# Nanobody replacements at the surface of a Com family DNA-binding transcriptional regulator

The binder covers a patch of strands and loops on a Com family DNA-binding transcriptional regulator. The strands present isoleucine, glycine and phenylalanine, while the loops add cysteine, serine, alanine, leucine and arginine. The binder is a 126-residue nanobody, numbered sequentially rather than by an antibody scheme.

Target sequence: MQPIIINYKVRGIDIICRHCGNFESPTSAFLARFRLEGTGEHSAVLRCLSCQTSACIKRSALDTLTHARAG

Starting design: QVQLVESGGGLVQAGDSLRLSCAASGRTSSDDRDGWFRQALGKEREFVAVISYSGDITYYTDSVKGRFTISRDNAKNTVYLQMNSLKPEDTAVYYCARHVLTYPRVTGRPRVPMYWGQGTQVTVSS

Here is the predicted structure of the unmutated complex.
């Protein structure tokens, strides 16, 4: 059961935490309501900043976002 | 500081409709996300629905899709949950909650604490 859902859009994605309803509709990799933690070659961990639930996601789920600024 | 007060709960029969209200006071921001949760006796509290400040983005738990509608009236600082086609399994204490996006200046890392109302009982008899 995936506790954090990613829905794909024409521009960007929706990220929804199923445990607490926290959500974000980012167009860039700079997330405010979730934290991207622990990236591997094919996977990453996404944590909800409202209820602290984490899920492992495929890195490809983030491909439509513009990359984060250097810094 | 934000305060949330739910109202509109009650005893109804299966198939009935009921509308819950969540009156907010205190701090409000366009970054806030407001939602409804419920807790049935002997179960963990569960997410029901959430709405953006503008009202244009909503999400629902699967068991209520098509029956419940979340909405808001920002002039009244109130969030609503319209519950149609109620079933006995919808029986629970319903809680209003707000996800508040904050940026502490010291750390710079965003935080999204939740604030809760006290709850209102909804009972659906067969």
């Amino acid at each position: 059961m995936q506790p954090i859902i990613i829905n794909y859009k024409v521009r960007g994605i929706d990220i929804i935490c199923r445990h607490c309803g926290n959500f974000e509709s980012p167009t860039s990799a700079f997330l405010a309501r979730f934290r991207l933690e622990g990236t591997g070659e094919h996977s990453a961990v996404l944590r909800c900043l409202s209820c602290q639930t984490s899920a492992c996601i495929k890195r490809s789920a983030l491909d439509t976002l513009t990359h984060a600024r250097a810094g | 500081q934000v305060q949330l007060v739910e109202s509109g709960g009650g005893l109804v029969q299966a198939g009935d409709s009921l509308r819950l209200s969540c009156a907010a006071s205190g701090r409000t921001s366009s970054d806030d996300r407001d939602g409804w949760f419920r807790q049935a006796l002997g179960k963990e509290r569960e997410f029901v629905a959430v709405i953006s400040y503008s009202g244009d983005i909503t999400y629902y738990t699967d068991s209520v899709k098509g029956r419940f509608t979340i909405s808001r009236d920002n002039a009244k600082n109130t969030v609503y949950l319209q519950m149609n086609s109620l079933k006995p399994e919808d029986t629970a204490v319903y809680y209003c909650a707000r996800h508040v996006l904050t940026y502490p200046r010291v750390t710079g890392r965003p935080r999204v604490p939740m604030y809760w109302g006290q709850g209102t009982q909804v009972t659906v008899s067969s």

Each trial modifies the best design so far, called the template. All structures and outcomes are computed predictions, and none comes from an assay.

1. The replacement p.Leu101Ile alters a CDR3 leucine that lies against target Ala32 and Arg33. It likely makes the binder looser than the template. Isoleucine keeps both contacts, while binder Arg109 now meets target Arg35 and nears target Arg47. The altered branching or this crowding of positive charges may be responsible.

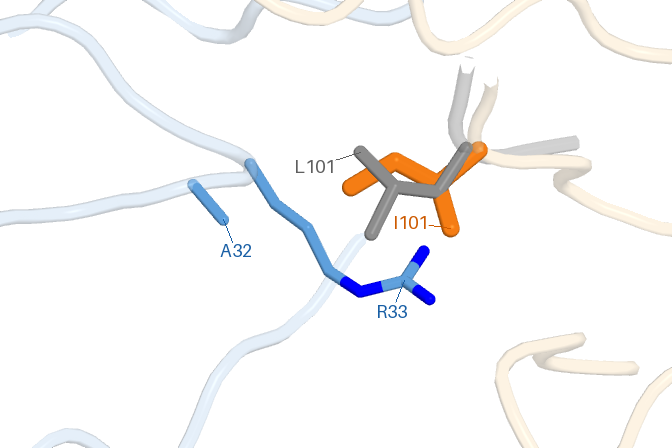
Close-up of p.Leu101Ile, with the old side chain gray, the new one orange, and target Ala32 and Arg33 blue. Throughout, dashed lines are the polar contacts of just the one model drawn; the text counts only contacts that most of the models share.

2. In p.Tyr59Gly + p.Tyr103Pro + p.Val112Gln, the original Tyr59 (CDR2) hydrogen-bonds to target Asp14 and rests on Ile16 and Phe23. In CDR3, Tyr103 grazes target Ala32, and Val112 sits against target Arg33, Leu49 and Ser50, with a backbone hydrogen bond to the serine. Predicted binding trails the template's by far. The variant cannot be placed reliably, so the loss of nonpolar packing is only a plausible cause.

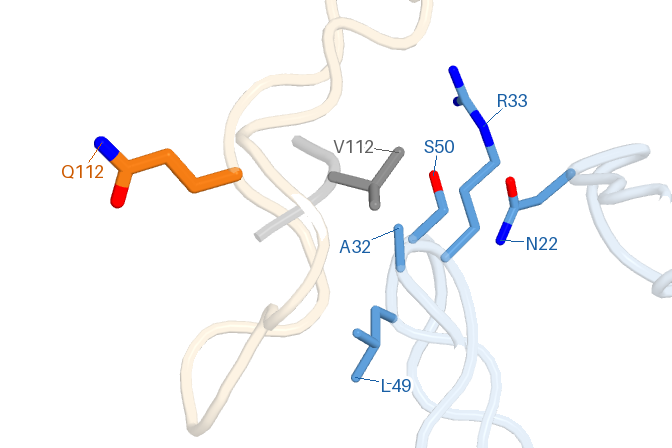
The p.Val112Gln site, laid onto the template's pose, with target Arg33, Leu49 and Ser50.

3. The pair p.Leu101Trp + p.Val112Ile enlarges two CDR3 residues that both touch target Arg33. It likely disfavors complex formation. Ile112 keeps valine's contacts and Trp101 hydrogen-bonds to the backbone of target Ala32, but binder Pro110 loses that alanine. The added bulk may unsettle the loop.

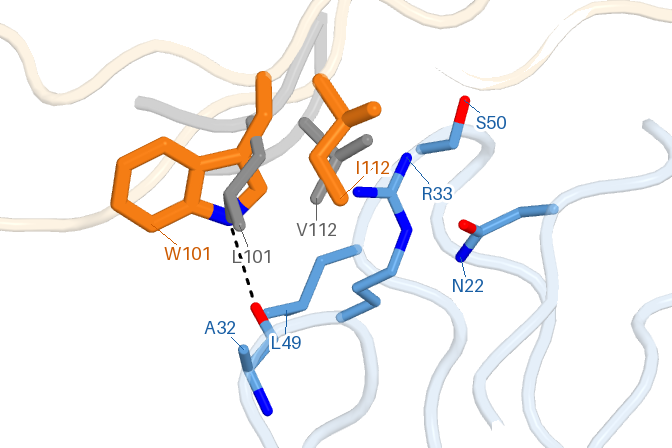
Close-up of p.Leu101Trp + p.Val112Ile with target Ala32, Arg33, Leu49 and Ser50.

4. With p.Tyr59Arg, a positive charge replaces the ring that contacts target Asp14, Ile16 and Phe23. The predicted effect on binding is a reduction. Arginine forms a salt bridge with Asp14 and retains Ile16 but loses Phe23. The ion pair apparently does not make up for the ring.

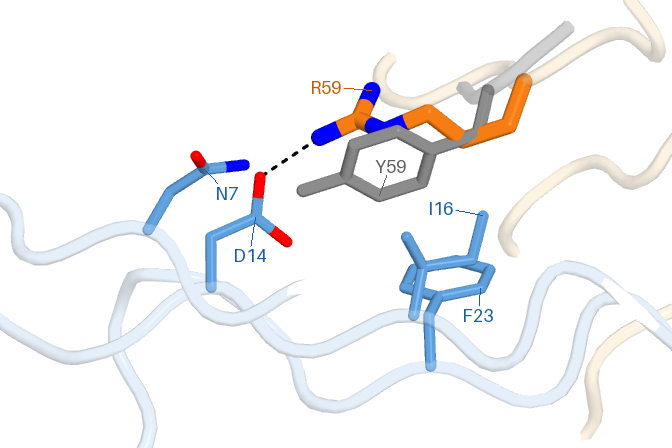
The p.Tyr59Arg site with target Asp14, Ile16 and Phe23.

5. The replacement p.Val112Asp puts an acid where valine meets target Arg33, Leu49 and Ser50. It likely makes a much looser binder, and no dependable arrangement of the complex emerges. Despite the nearby arginine, burying a carboxylate beside Leu49 is probably costly.

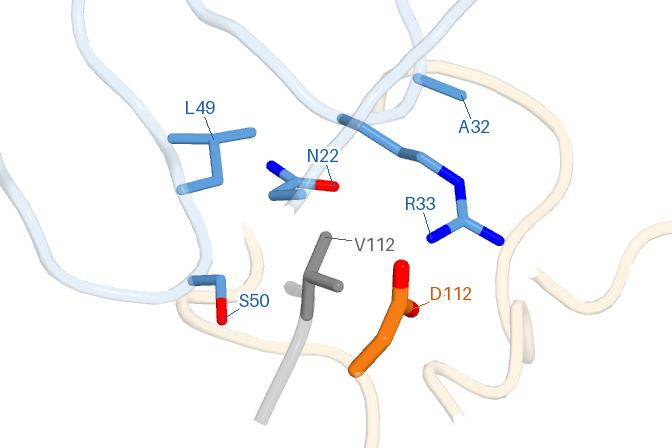
Close-up of p.Val112Asp with target Arg33, Leu49 and Ser50.

6. With p.Tyr59Glu, a negative charge replaces the tyrosine over target Asp14, Ile16 and Phe23. Modelled binding falls behind the template's. Glutamate keeps Ile16, hydrogen-bonds to target Asn7 and pairs with target Lys9, but lies near the like-charged Asp14. Since both charges fare worse, this surface seems to prefer a neutral ring.

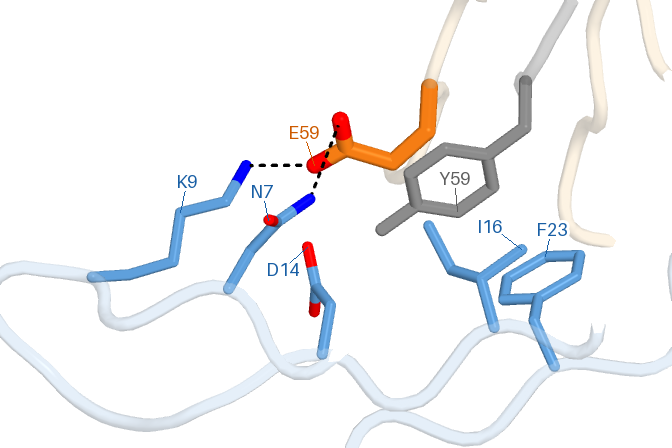
The p.Tyr59Glu site with target Asn7, Lys9, Asp14 and Ile16.

7. The replacement p.Asp31Ser changes a CDR1 residue whose backbone hydrogen-bonds to target Arg33. It likely favors complex formation, and the variant becomes the template. The same bond persists, so the contacts do not explain the gain.

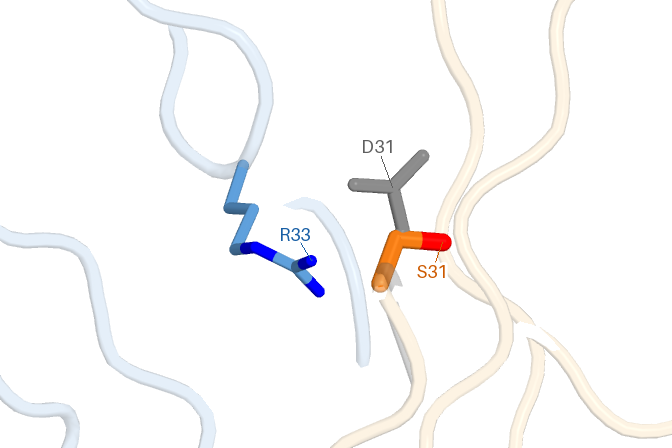
Close-up of p.Asp31Ser with target Arg33.

8. The set p.Tyr59Met + p.His99Ala + p.Leu101Tyr changes the tyrosine on target Ile16, the leucine on target Ala32 and Arg33, and a CDR3 histidine. That histidine lies along target Cys20, Gly21 and Asn22, hydrogen-bonding to the Cys20 backbone and to target Ser50. The computed effect on binding is a large reduction, with no trustworthy placement. Losing the histidine's bonds may matter, but no replacement is isolated.

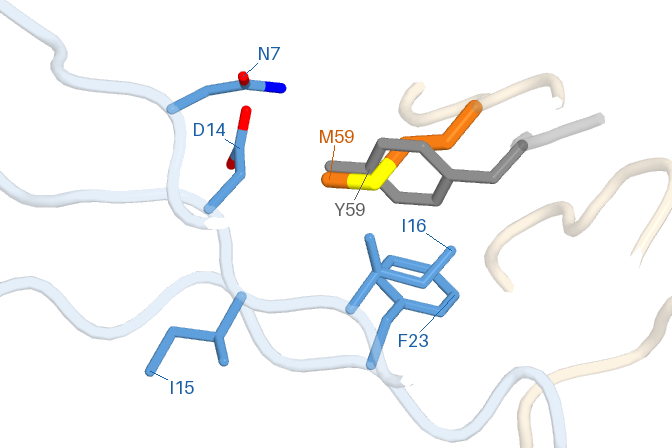
The p.Tyr59Met site with target Asp14, Ile16 and Phe23.

9. In p.Val50Ile + p.Met114Leu, the CDR2 valine covers target Gly21 and Phe23, and the CDR3 methionine touches target Cys20. The binder is likely neither tighter nor looser, so the template stays. Ile50 also reaches target Ile16, but Leu114 only brushes Cys20, and binder Tyr59 leaves target Asp14. Gains and losses may cancel.

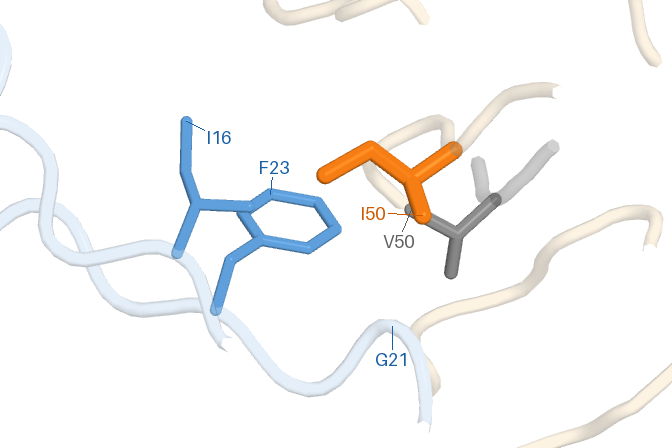
Close-up of p.Val50Ile with target Ile16, Gly21 and Phe23.

10. The pair p.Val50Ile + p.Pro113Asn changes the same valine and a CDR3 proline that skims target Ser50. Predicted binding surpasses the template's, and both replacements are carried forward. Ile50 adds target Ile16, while Asn113 remains peripheral. In the framework, Phe37 gains target His19 and Gly21, and Phe47 trades Gly21 for target Arg18. This broader packing may account for the gain, even though binder Tyr59 again leaves target Asp14.

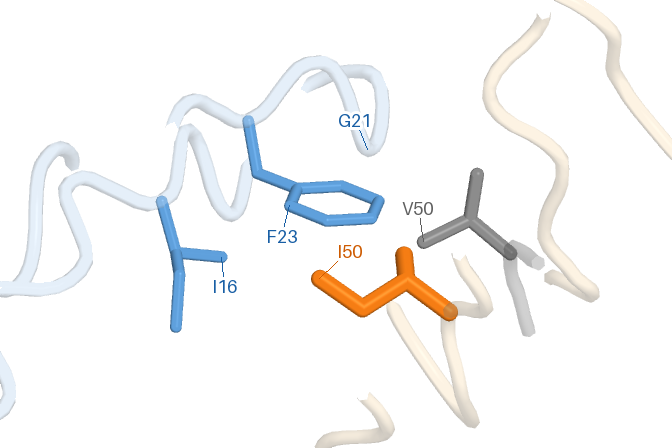
The p.Val50Ile site with target Ile16, Gly21 and Phe23.

11. The replacement p.Ile51Phe enlarges a CDR2 residue in marginal contact with target Phe23. It likely disfavors complex formation strongly. The ring makes no better contact, and although binder Tyr59 gains hydrogen bonds to target Asn7 and Asp14, binder Met114 loses target Cys51. The harm may be indirect, through the nanobody's own packing.

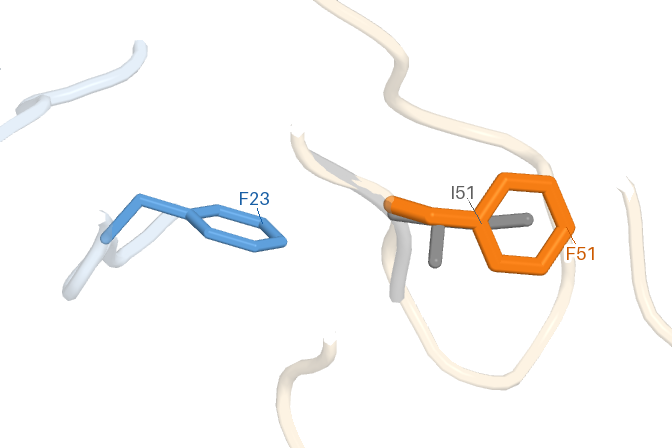
Close-up of p.Ile51Phe with target Phe23.

12. In p.Arg33Tyr + p.Ile57Leu, both original residues, from CDR1 and CDR2 respectively, press on target Phe23, and binder Arg33 also meets the target's own Arg33. The expected effect on binding is a large reduction. Tyr33 keeps both partners without the charge repulsion, but Leu57 hardly reaches Phe23, and binder Ile50, Phe37 and Phe47 lose target Ile16, His19 and Arg18, respectively. Disturbed packing probably outweighs any electrostatic relief.

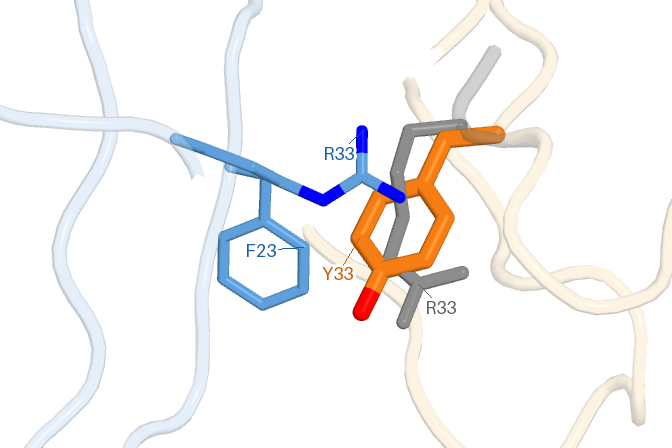
The binder's p.Arg33Tyr site with target Phe23 and Arg33.

13. The set p.Ser52Gln + p.His99Asp + p.Tyr103Gly alters a CDR2 serine against target Phe23, the histidine bonded to target Cys20, Asn22 and Ser50, and a tyrosine grazing target Phe30 and Ala32. It likely makes a far looser binder, whose position is uncertain. Aspartate may be unable to reproduce the histidine's bonds, though crowding by Gln52 or a more flexible CDR3 could contribute.

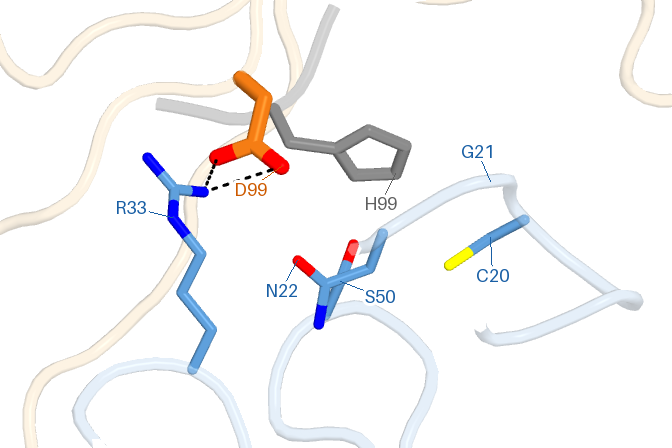
Close-up of p.His99Asp with target Cys20, Gly21, Asn22 and Ser50.

14. The reversion p.Ile50Val removes one carbon from the side chain spanning target Ile16, Gly21 and Phe23. Predicted binding lags far behind the template's. Valine misses Ile16, binder Phe37 loses target His19, and binder Met114 loses target Cys51. This isolates the value of Ile50 in this template, where its extra reach probably helps seat the neighboring interface.

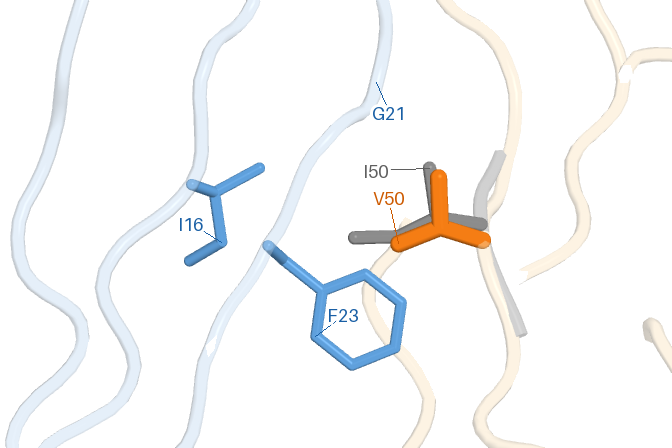
The p.Ile50Val site with target Ile16, Gly21 and Phe23.

15. In p.Asp56Ser + p.Ala97Val + p.Met114Leu, the CDR2 aspartate has no stable target contact, the CDR3 alanine brushes target Cys20, and the methionine rests on target Cys20 and Cys51. The combination likely favors complex formation, and all three enter the template. Leu114 keeps both cysteines and adds target Ser50, and binder Phe37 gains target Arg18, while Ser56 and Val97 add no contacts. A closer fit around the cysteines is plausible, but Leu114 cannot be credited alone, since the pair containing it in trial 9 is neutral.

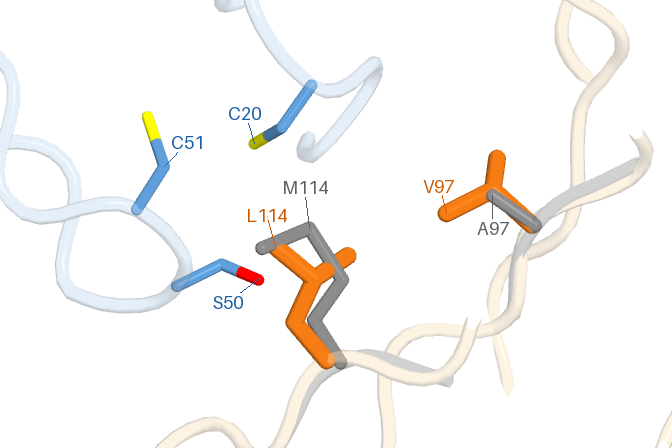
Close-up of p.Ala97Val + p.Met114Leu with target Cys20, Ser50 and Cys51.

16. The set p.Arg33Lys + p.Ile57Val + p.Tyr103Asp changes two binder residues on target Phe23 and the tyrosine at the edge of target Ala32. The predicted effect on binding is a reduction. Lys33 adds a hydrogen bond to the Phe23 backbone and Val57 stays in contact, but Asp103 has no steady partner. Binder Pro110 and Leu114 lose target Ala32 and Cys51, respectively, suggesting that CDR3 sits less well.

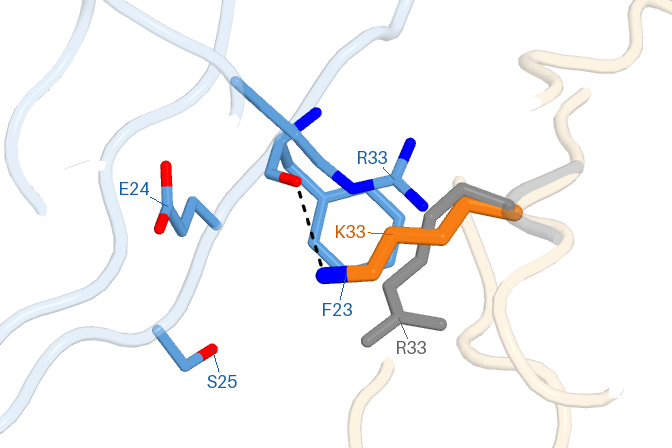
The binder's p.Arg33Lys site with target Phe23, Glu24, Ser25 and Arg33.

The best design is the template from trial 15, carrying p.Asp31Ser + p.Val50Ile + p.Asp56Ser + p.Ala97Val + p.Pro113Asn + p.Met114Leu. It is predicted to bind far better than the starting design, with a confidently modelled interface.

Final design: QVQLVESGGGLVQAGDSLRLSCAASGRTSSSDRDGWFRQALGKEREFVAIISYSGSITYYTDSVKGRFTISRDNAKNTVYLQMNSLKPEDTAVYYCVRHVLTYPRVTGRPRVNLYWGQGTQVTVSS

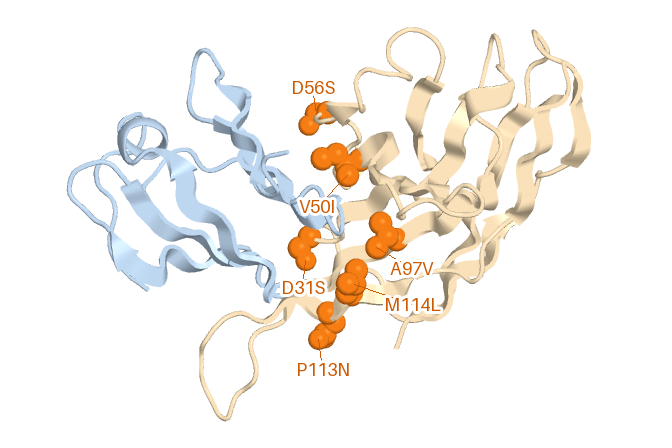
The whole final complex, with the target pale blue, the binder pale orange and side chains that differ from the start as orange spheres.

For this target, the predictions favor close, largely nonpolar packing around a hydrogen-bonding histidine. On the strands, target Ile16 and Phe23 are best covered by binder Ile50 and a neutral aromatic at 59, with binder Arg33, Ser52 and Ile57 retained around the phenylalanine. On the loops, the favored binder residues are leucine at 101, a small hydrophobe at 112, and Phe37 and Leu114 around target Cys20. Binder His99 bonds to the target backbone and Ser50 and appears worth keeping, although it is only ever replaced alongside other residues. Serine is preferred to aspartate at binder position 31.

The predictions argue against either charge at binder position 59, an acid at 112 and a bulky ring at 51. They also discourage giving up existing packing for a new salt bridge or hydrogen bond.